Reshaping a nanobody against a HicB-like antitoxin

The target is a HicB-like antitoxin domain-containing protein, or possibly one domain of it: MKFPIAIHKDKGSDYGVIVPDFPGCHSWGETIELALTNTIEAIELWVESAIEGGMSVEFKPSTVESLRQNPDYVDAIWAMVDVDPSERAH

The starting nanobody is: EVQLVESGGGVVQPGRSLRLSCAASGFTRSLYVLHWVRQAPGKGLEWIGNIFGSFPAEYNPSLKSLVTISRDDSTNTLYLQMNSLRAEDTAIYYCARSEPRVPPFNFLGFYWGKGTLVTVSS

This is the structural model for those sequences.
């Protein structure tokens, strides 16, 4: 499944990441490529932790078009990551 | 030295609102995630939400209609606004810090404040 992520670069060298479809899931990377890779791992760990904590989770990817309407994301760099969250549930 | 100091807890009547504060110091805030977590008597820890960088706060879906997380960058203070409080909201409320890749439900990766007690009772 493909999920949108919001990437923000502060004036330091690192990219910060927020994953709107996975509440509280964050990541970072020194390059965009590392941020993407680290975000896939962060999503997988989010799912594992939620299920171990007894949450029933459903995944419905948002669209960039709908998320961009939120003014808090106005400066975000948008990317899509391909992850299967159900595989980490086991 | 890292410090997270919660305040604003106390006894409140059901149906009222309460705002908790967390004074954060001793670290570069933009590099870390700040969380609110609570623990009701006899229950496990419940993650409420977090904030990272300049992005919007994120919430536990079961609580997001009940709470608002905000911050004041000029004072390095994190806030938790709770509305329409009920007896089941009685808990110790913790401010916590984590690195970004620590999952929000994996509490072993958190740096914890001491907590502030909220009691919702008539």
């Amino acid at each position: 499944m493909k999920f949108p992520i919001a990437i923000h670069k502060d004036k330091g060298s690192d990219y910060g990441v927020i994953v709107p479809d996975f509440p509280g899931c964050h990541s970072w990377g020194e390059t965009i490529e590392l941020a993407l890779t680290n975000t896939i791992e962060a999503i997988e760990l989010w799912v594992e932790s939620a299920i171990e904590g007894g949450m029933s989770v459903e995944f419905k990817p948002s669209t960039v078009e709908s998320l961009r309407q939120n003014p808090d994301y106005v400066d975000a760099i948008w990317a899509m990551v391909d992850v299967d969250p159900s595989e980490r549930a086991h | 030295e890292v410090q997270l100091v919660e305040s604003g807890g106390g006894v409140v009547q059901p149906g009222r609102s309460l705002r908790l504060s967390c004074a954060a110091s001793g670290f570069t805030r933009s590099l870390y995630v700040l969380h609110w977590v609570r623990q009701a008597p006899g229950k496990g820890l419940e993650w409420i939400g977090n904030i990272f960088g300049s992005f919007p706060a994120e919430y536990n879906p079961s609580l997001k209609s009940l709470v608002t997380i905000s911050r004041d960058d000029s004072t390095n203070t994190l806030y938790l606004q709770m509305n329409s409080l009920r007896a089941e909201d009685t808990a110790i409320y913790y401010c916590a810090r984590s690195e970004p890749r620590v999952p929000p439900f994996n509490f072993l990766g958190f740096y914890w404040g001491k907590g502030t007690l909220v009691t919702v009772s008539s």

The site spans target strands carrying Ala6 to His8, Gly16 to Ile18 and His26 to Trp28, loops around Pro23 and Tyr73, and a helix bearing Trp46 and Ser49. The nanobody's CDR2 loop lies across the strands, while CDR3 reaches from target Trp28 to the helix. Numbering is sequential along each chain, and all mutations are in the nanobody. Every structure and outcome here comes from computational prediction rather than measurement, so real binding may differ.

The first variant has valine in place of Phe52 in CDR2, and it ranks about level with the parent sequence, meaning the best design so far. The phenylalanine rests against target Gly16 and His26, whereas the smaller valine reaches only His26. The Gly16 contact thus seems dispensable, but with nothing gained, Phe52 stays.

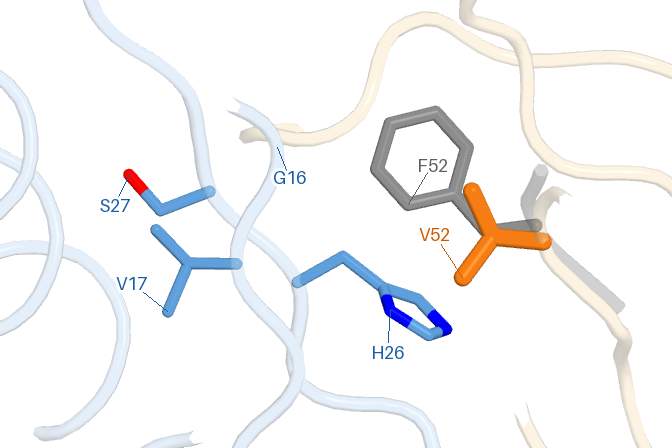
Valine (orange) in place of Phe52 (gray), with target Gly16 and His26 (blue). Dashes in these pictures mark polar contacts in a single prediction; the text follows the consensus of the predictions, so the two can differ.

Leucine in place of Val33 in CDR1, together with methionine in place of Glu58 in CDR2, is predicted to be tolerated. Leucine keeps valine's contact with target His26, and methionine retains target Ile18, Pro23 and Gly24 while adding Pro20. Nanobody Pro103 gains target Trp46, but nanobody Asn50 loses its hydrogen bond to the target Gly24 backbone. These changes may cancel, and neither mutation is kept.

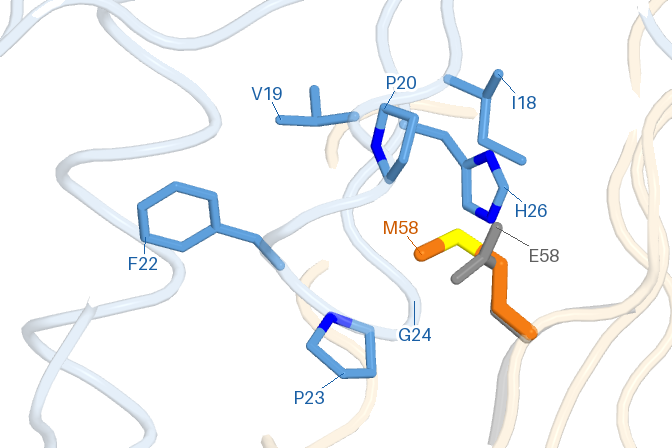
Methionine in place of Glu58, near target Ile18, Pro20, Pro23 and Gly24.

With arginine in place of Phe105 in CDR3, the variant comes out ahead in the prediction and becomes the parent sequence. The aromatic ring lies against target Trp46, Ser49, Ala50 and Met55, a largely nonpolar patch that arginine only grazes, so local packing does not explain the gain. Elsewhere, nanobody Ser54 forms a hydrogen bond to target Asp10, while CDR2 gives up some contacts with target Gly24 and Tyr73. The nanobody may be settling a little differently.

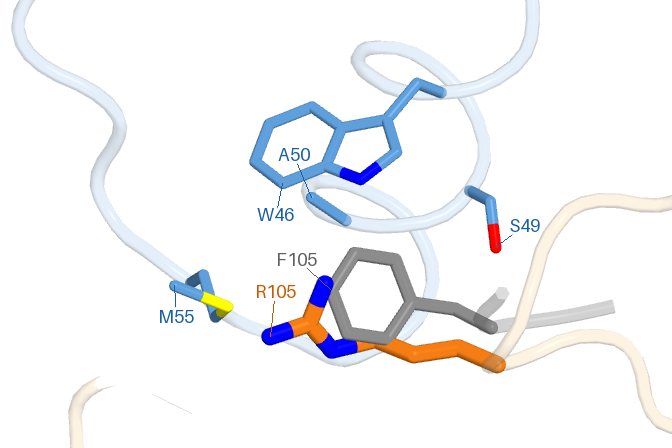
Arginine in place of Phe105, beside target Trp46, Ser49, Ala50 and Met55.

Tryptophan in place of Phe55 in CDR2 and glycine in place of Arg101 in CDR3 together rank far lower. In the parent sequence, Phe55 covers target Ala6 to His8 and Gly16 to Ile18, and Arg101 leans on target Trp28. The variant cannot be placed reliably. A bulkier ring or a more flexible CDR3 could be responsible.

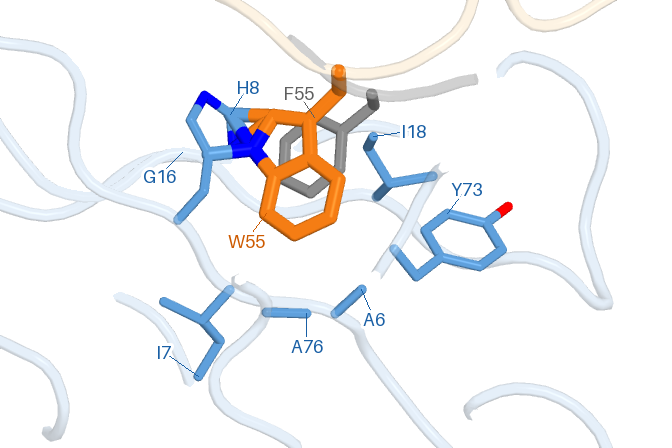
Tryptophan in place of Phe55, among target Ala6, His8, Ile18 and Tyr73.

Glutamine in place of Phe52 with asparagine in place of Phe55 is predicted to be severely damaging. The original rings cover the target strands from Ala6 across to His26, and no dependable binding arrangement emerges without them. Polar amides probably suit this surface poorly, since burying them costs hydrogen bonds to water.

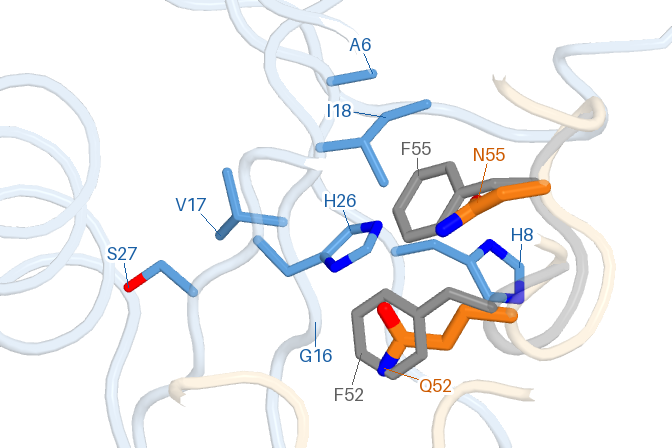
Glutamine in place of Phe52 and asparagine in place of Phe55, overlaid on the parent pose near target His8, Ile18 and His26.

Tyrosine in place of Glu58 is far inferior by the score. In the current parent sequence, the glutamate touches target Ile18 and hydrogen bonds to target His26 and the Gly24 backbone. The variant's position on the target is uncertain. Because methionine is tolerated here in an earlier pair, the rigid bulk of the ring is a likelier cause than the loss of charge alone.

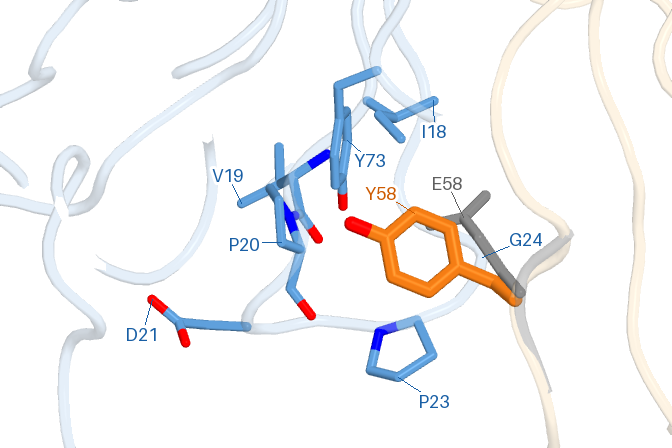
Tyrosine in place of Glu58, overlaid on the parent pose near target Ile18, Pro23 and Gly24.

A variant with threonine in place of Pro56 and isoleucine in place of Tyr59, both in CDR2, comes out far behind in the prediction. Pro56 sits against target Asp72 and Tyr73, while Tyr59 just brushes target Pro23. No trustworthy complex is available for the variant, but losing proline's backbone restraint may unsettle the loop.

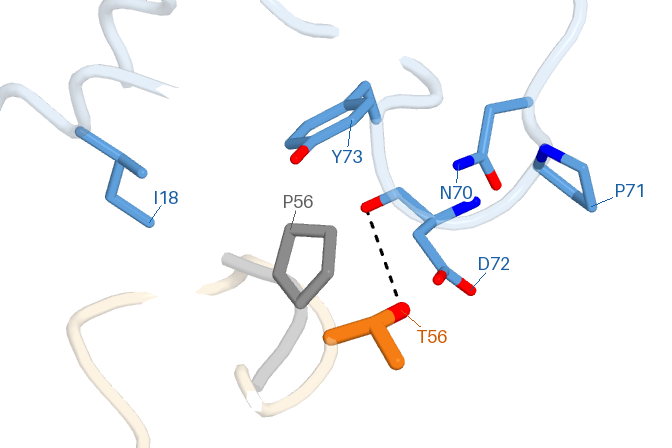
Threonine in place of Pro56, beside target Asp72 and Tyr73.

Threonine in place of Pro100 in CDR3 is predicted to impair binding sharply. The proline rests on target Trp28, and the variant finds no convincing orientation. Proline both stacks well against aromatic rings and stiffens a loop, so this single mutation may remove a contact and a structural support at once.

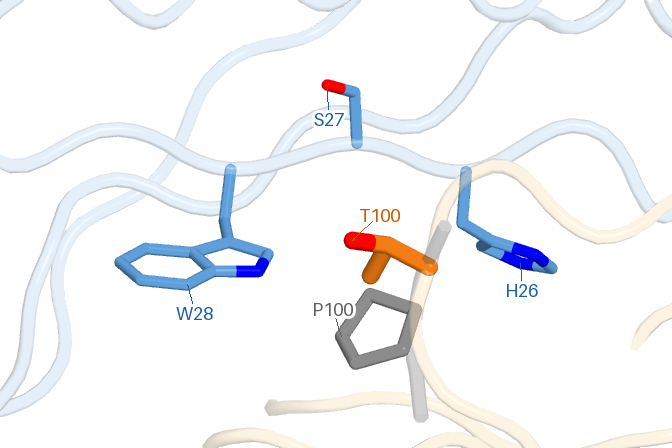
Threonine in place of Pro100, near target His26, Ser27 and Trp28.

Pairing threonine in place of Pro100 with serine in place of Arg101 also ranks far lower. Both original residues meet target Trp28, and the new contacts again cannot be read. The threonine is enough for a large drop on its own, and serine does not rescue it.

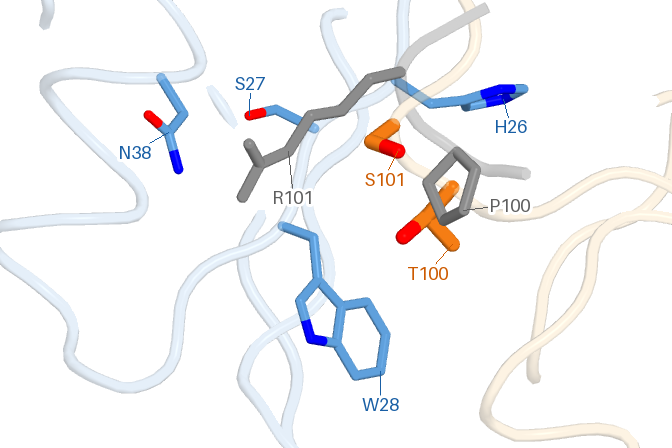
Threonine in place of Pro100 and serine in place of Arg101, near target Trp28 and Asn38.

Glutamate in place of Asn50 in CDR2 is predicted to be highly damaging. The asparagine hydrogen bonds to target His26, whereas the variant has no well-defined placement. A longer, negative side chain may crowd this spot or repel nanobody Glu58, which engages the same histidine.

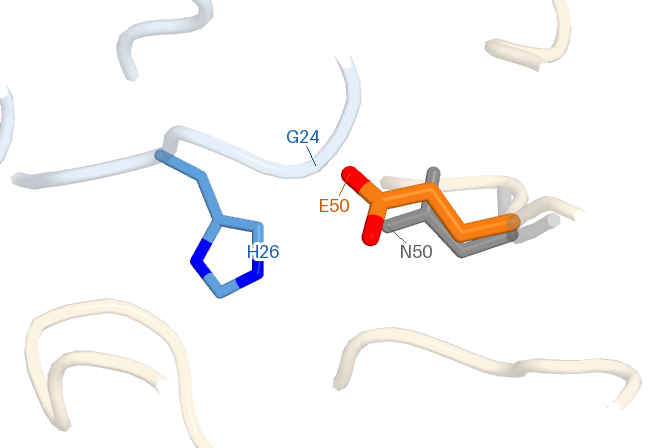
Glutamate in place of Asn50, beside target Gly24 and His26.

Glutamine in place of Pro100 plus asparagine in place of Pro103 is far inferior by the score. These CDR3 prolines contact target Trp28 and Leu45, respectively, and their flexible, polar replacements yield no reliable complex. This fits a need for Pro100 but does not isolate the role of Pro103.

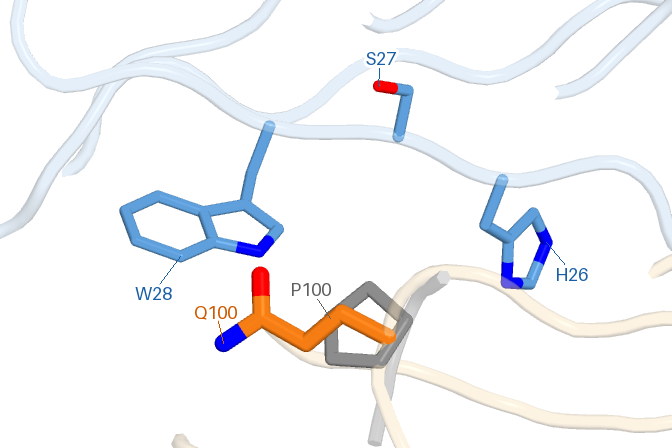
Glutamine in place of Pro100, near target His26, Ser27 and Trp28.

Tryptophan in place of Phe55 combined with proline in place of Arg105 comes out behind in the prediction. Tryptophan keeps the strand contacts and adds target Tyr73, and proline settles against target Ser49, Ala50 and Met55. However, nanobody Glu58 loses its hydrogen bonds to target Gly24 and His26, and nanobody Pro104 leaves target Trp46. Added packing may be costing a better fit elsewhere.

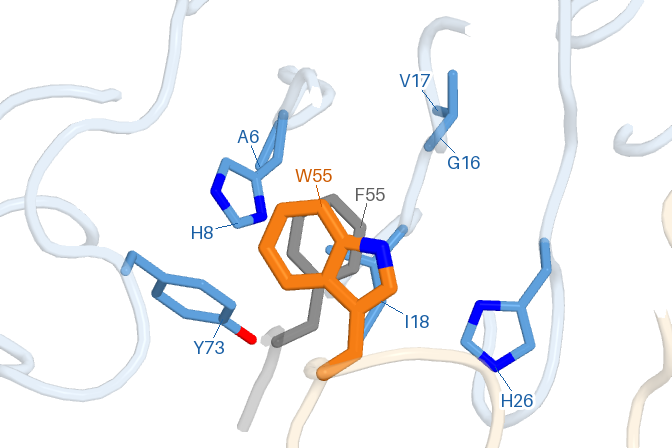
Tryptophan in place of Phe55, among target Ala6, His8, Ile18 and Tyr73.

Leucine in place of Arg101 with phenylalanine in place of Arg105 is predicted to improve binding, and both enter the parent sequence. Position 101 trades target Trp28 for Ser27, while the restored phenylalanine again covers target Trp46, Ser49, Ala50 and Met55. The variant differs from the start only by Leu101, so that mutation appears helpful when Phe105 is present.

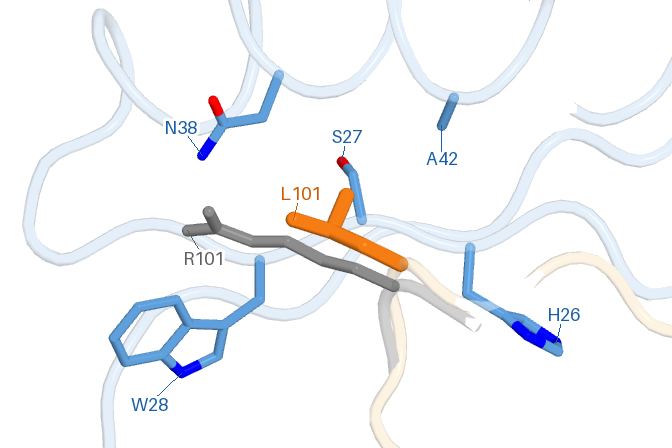
Leucine in place of Arg101, near target Ser27, Trp28 and Asn38.

Valine in place of Phe55 ranks far lower. It holds on to target His8, Gly16 and Ile18 but misses Ala6, Ile7 and Val17. Its CDR2 neighbors also shift: Phe52 exchanges target Gly16 for Trp28, and Glu58 loses its hydrogen bonds. Being hydrophobic is apparently not enough here, as the side chain seems to need the breadth to span the strands.

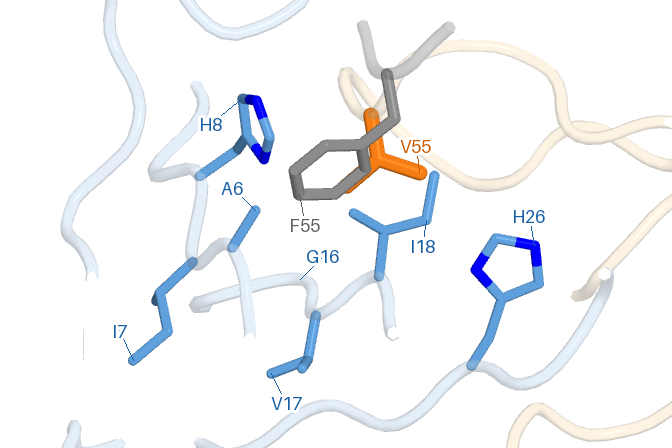
Valine in place of Phe55, over target Ala6 to His8 and Gly16 to Ile18.

Glutamate in place of both Leu101 and Gly109 in CDR3 is inferior by the score. Glu101 swaps leucine's contact with target Ser27 for a hydrogen bond to target Trp28, and position 109 has no lasting contact before or after. The new bond may not repay the cost of drawing a charge out of water, though either mutation could be at fault.

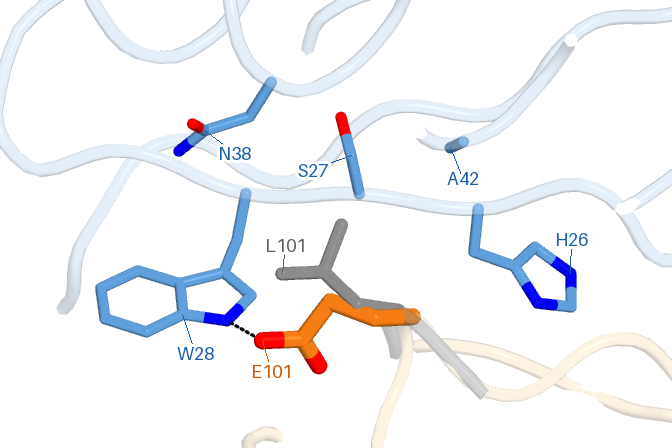
Glutamate in place of Leu101, near target Ser27, Trp28 and Asn38.

Asparagine in place of Leu101 with phenylalanine in place of Gly109 is predicted to be advantageous, and this variant becomes the parent sequence. Asn101 gives up target Ser27 and only skims His26, while Phe109 makes no consistent target contact. The new packing comes from Leu31 in CDR1, which now meets target Asp14 and Trp28. The benefit may be indirect, through loop shape, and cannot be assigned to either mutation alone.

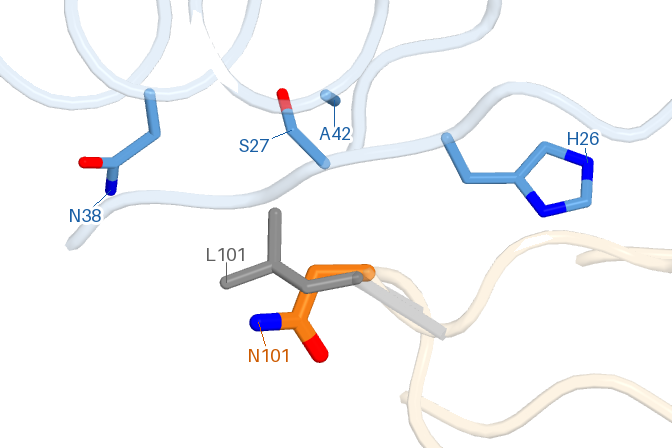
Asparagine in place of Leu101, near target His26, Ser27 and Asn38.

Tryptophan in place of Phe55 alongside serine in place of Phe105 ranks lower. The larger ring leaves target Gly16 and Val17 for Tyr73 and Ala76, and nanobody Ser54 loses its bond to target Asp10. Serine hydrogen bonds to target Ser49 but gives up the nonpolar contacts around it. Either change could account for the decline.

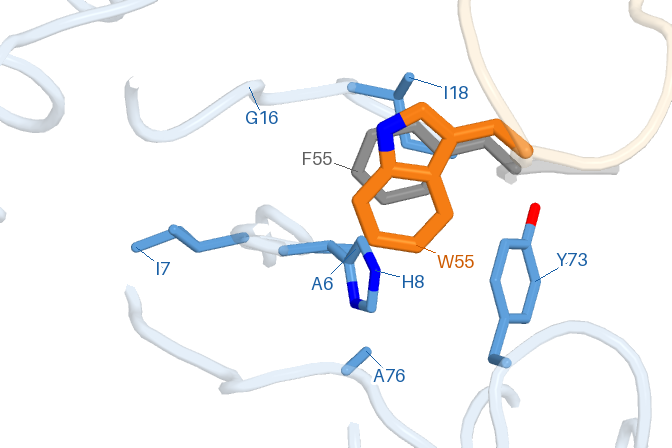
Tryptophan in place of Phe55, among target His8, Ile18, Tyr73 and Ala76.

With valine in place of Pro56 and leucine in place of Pro100, the variant comes out far behind in the prediction. Both keep the prolines' contacts, with valine adding target Ile18 and leucine adding packing and backbone hydrogen bonds to target His26. Yet nanobody Phe55 slips off target Ala6, Ile7 and Val17 toward Asp10. One or both prolines may matter chiefly by holding the interface in register.

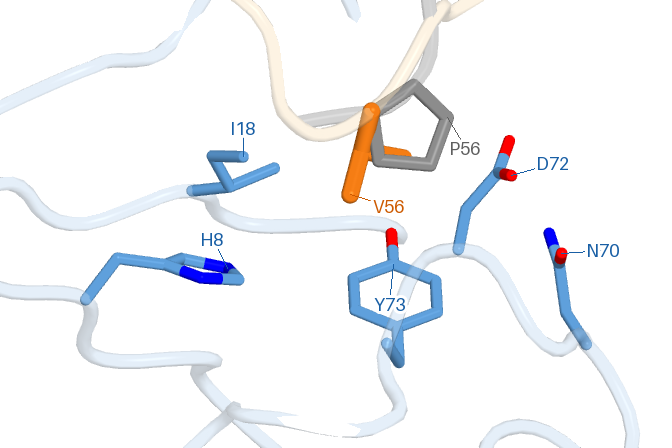
Valine in place of Pro56, beside target Ile18, Asp72 and Tyr73.

Phenylalanine in place of Leu31 with glutamate in place of Phe109 is predicted to impair binding greatly. Phe31 retains target Asp14 and Trp28 and adds Ser13, position 109 still forms no stable contact, and nanobody Glu58 loses touch with target Pro23. These small changes do not explain so large a drop.

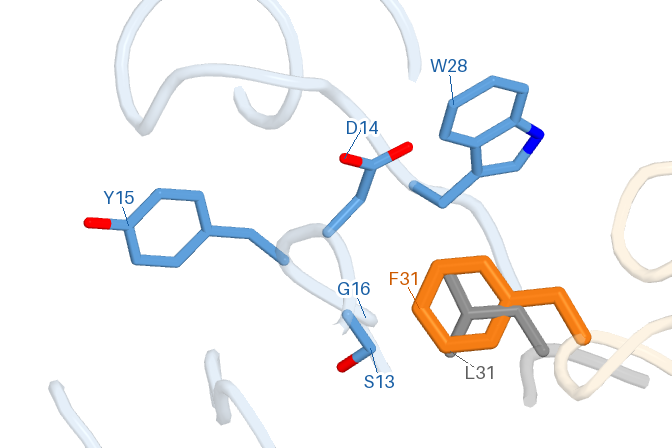
Phenylalanine in place of Leu31, near target Ser13, Asp14 and Trp28.

The best design overall differs from the start by asparagine in place of Arg101 and phenylalanine in place of Gly109. It ranks far higher than the starting nanobody, and its interface is predicted with moderate confidence.

Its sequence is: EVQLVESGGGVVQPGRSLRLSCAASGFTRSLYVLHWVRQAPGKGLEWIGNIFGSFPAEYNPSLKSLVTISRDDSTNTLYLQMNSLRAEDTAIYYCARSEPNVPPFNFLFFYWGKGTLVTVSS

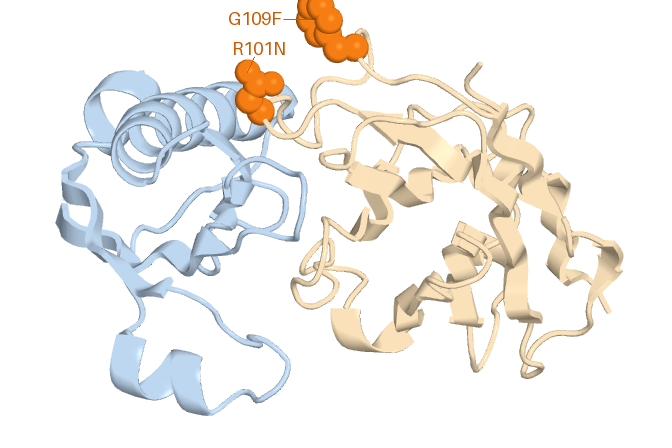
The final complex, with the target pale blue, the nanobody pale orange, and its Asn101 and Phe109 side chains as orange spheres.

For this target, the predictions favor a nanobody with Phe55 spread across the strands, Pro56 against target Asp72 and Tyr73, and Pro100 on target Trp28. Near target Gly24 and His26, they favor neutral Asn50 and a flexible side chain at position 58, where glutamate can form hydrogen bonds. Position 52 appears to accept a smaller hydrophobic residue. Nanobody Pro103, Pro104 and Phe105 offer nonpolar cover for the target helix, although arginine at 105 ranks higher in the starting background. Uncharged residues do well at position 101, either leucine or asparagine paired with Phe109.

The clearest things to avoid are valine at 55, tyrosine at 58, glutamate at 50 and threonine at 100. Every variant with tryptophan at 55, glutamate at 109 or a replaced interface proline also ranks lower, though mostly in combination with other mutations. Extra contacts appear to count for little when they disturb the seating of Phe55 or the hydrogen bonds around it.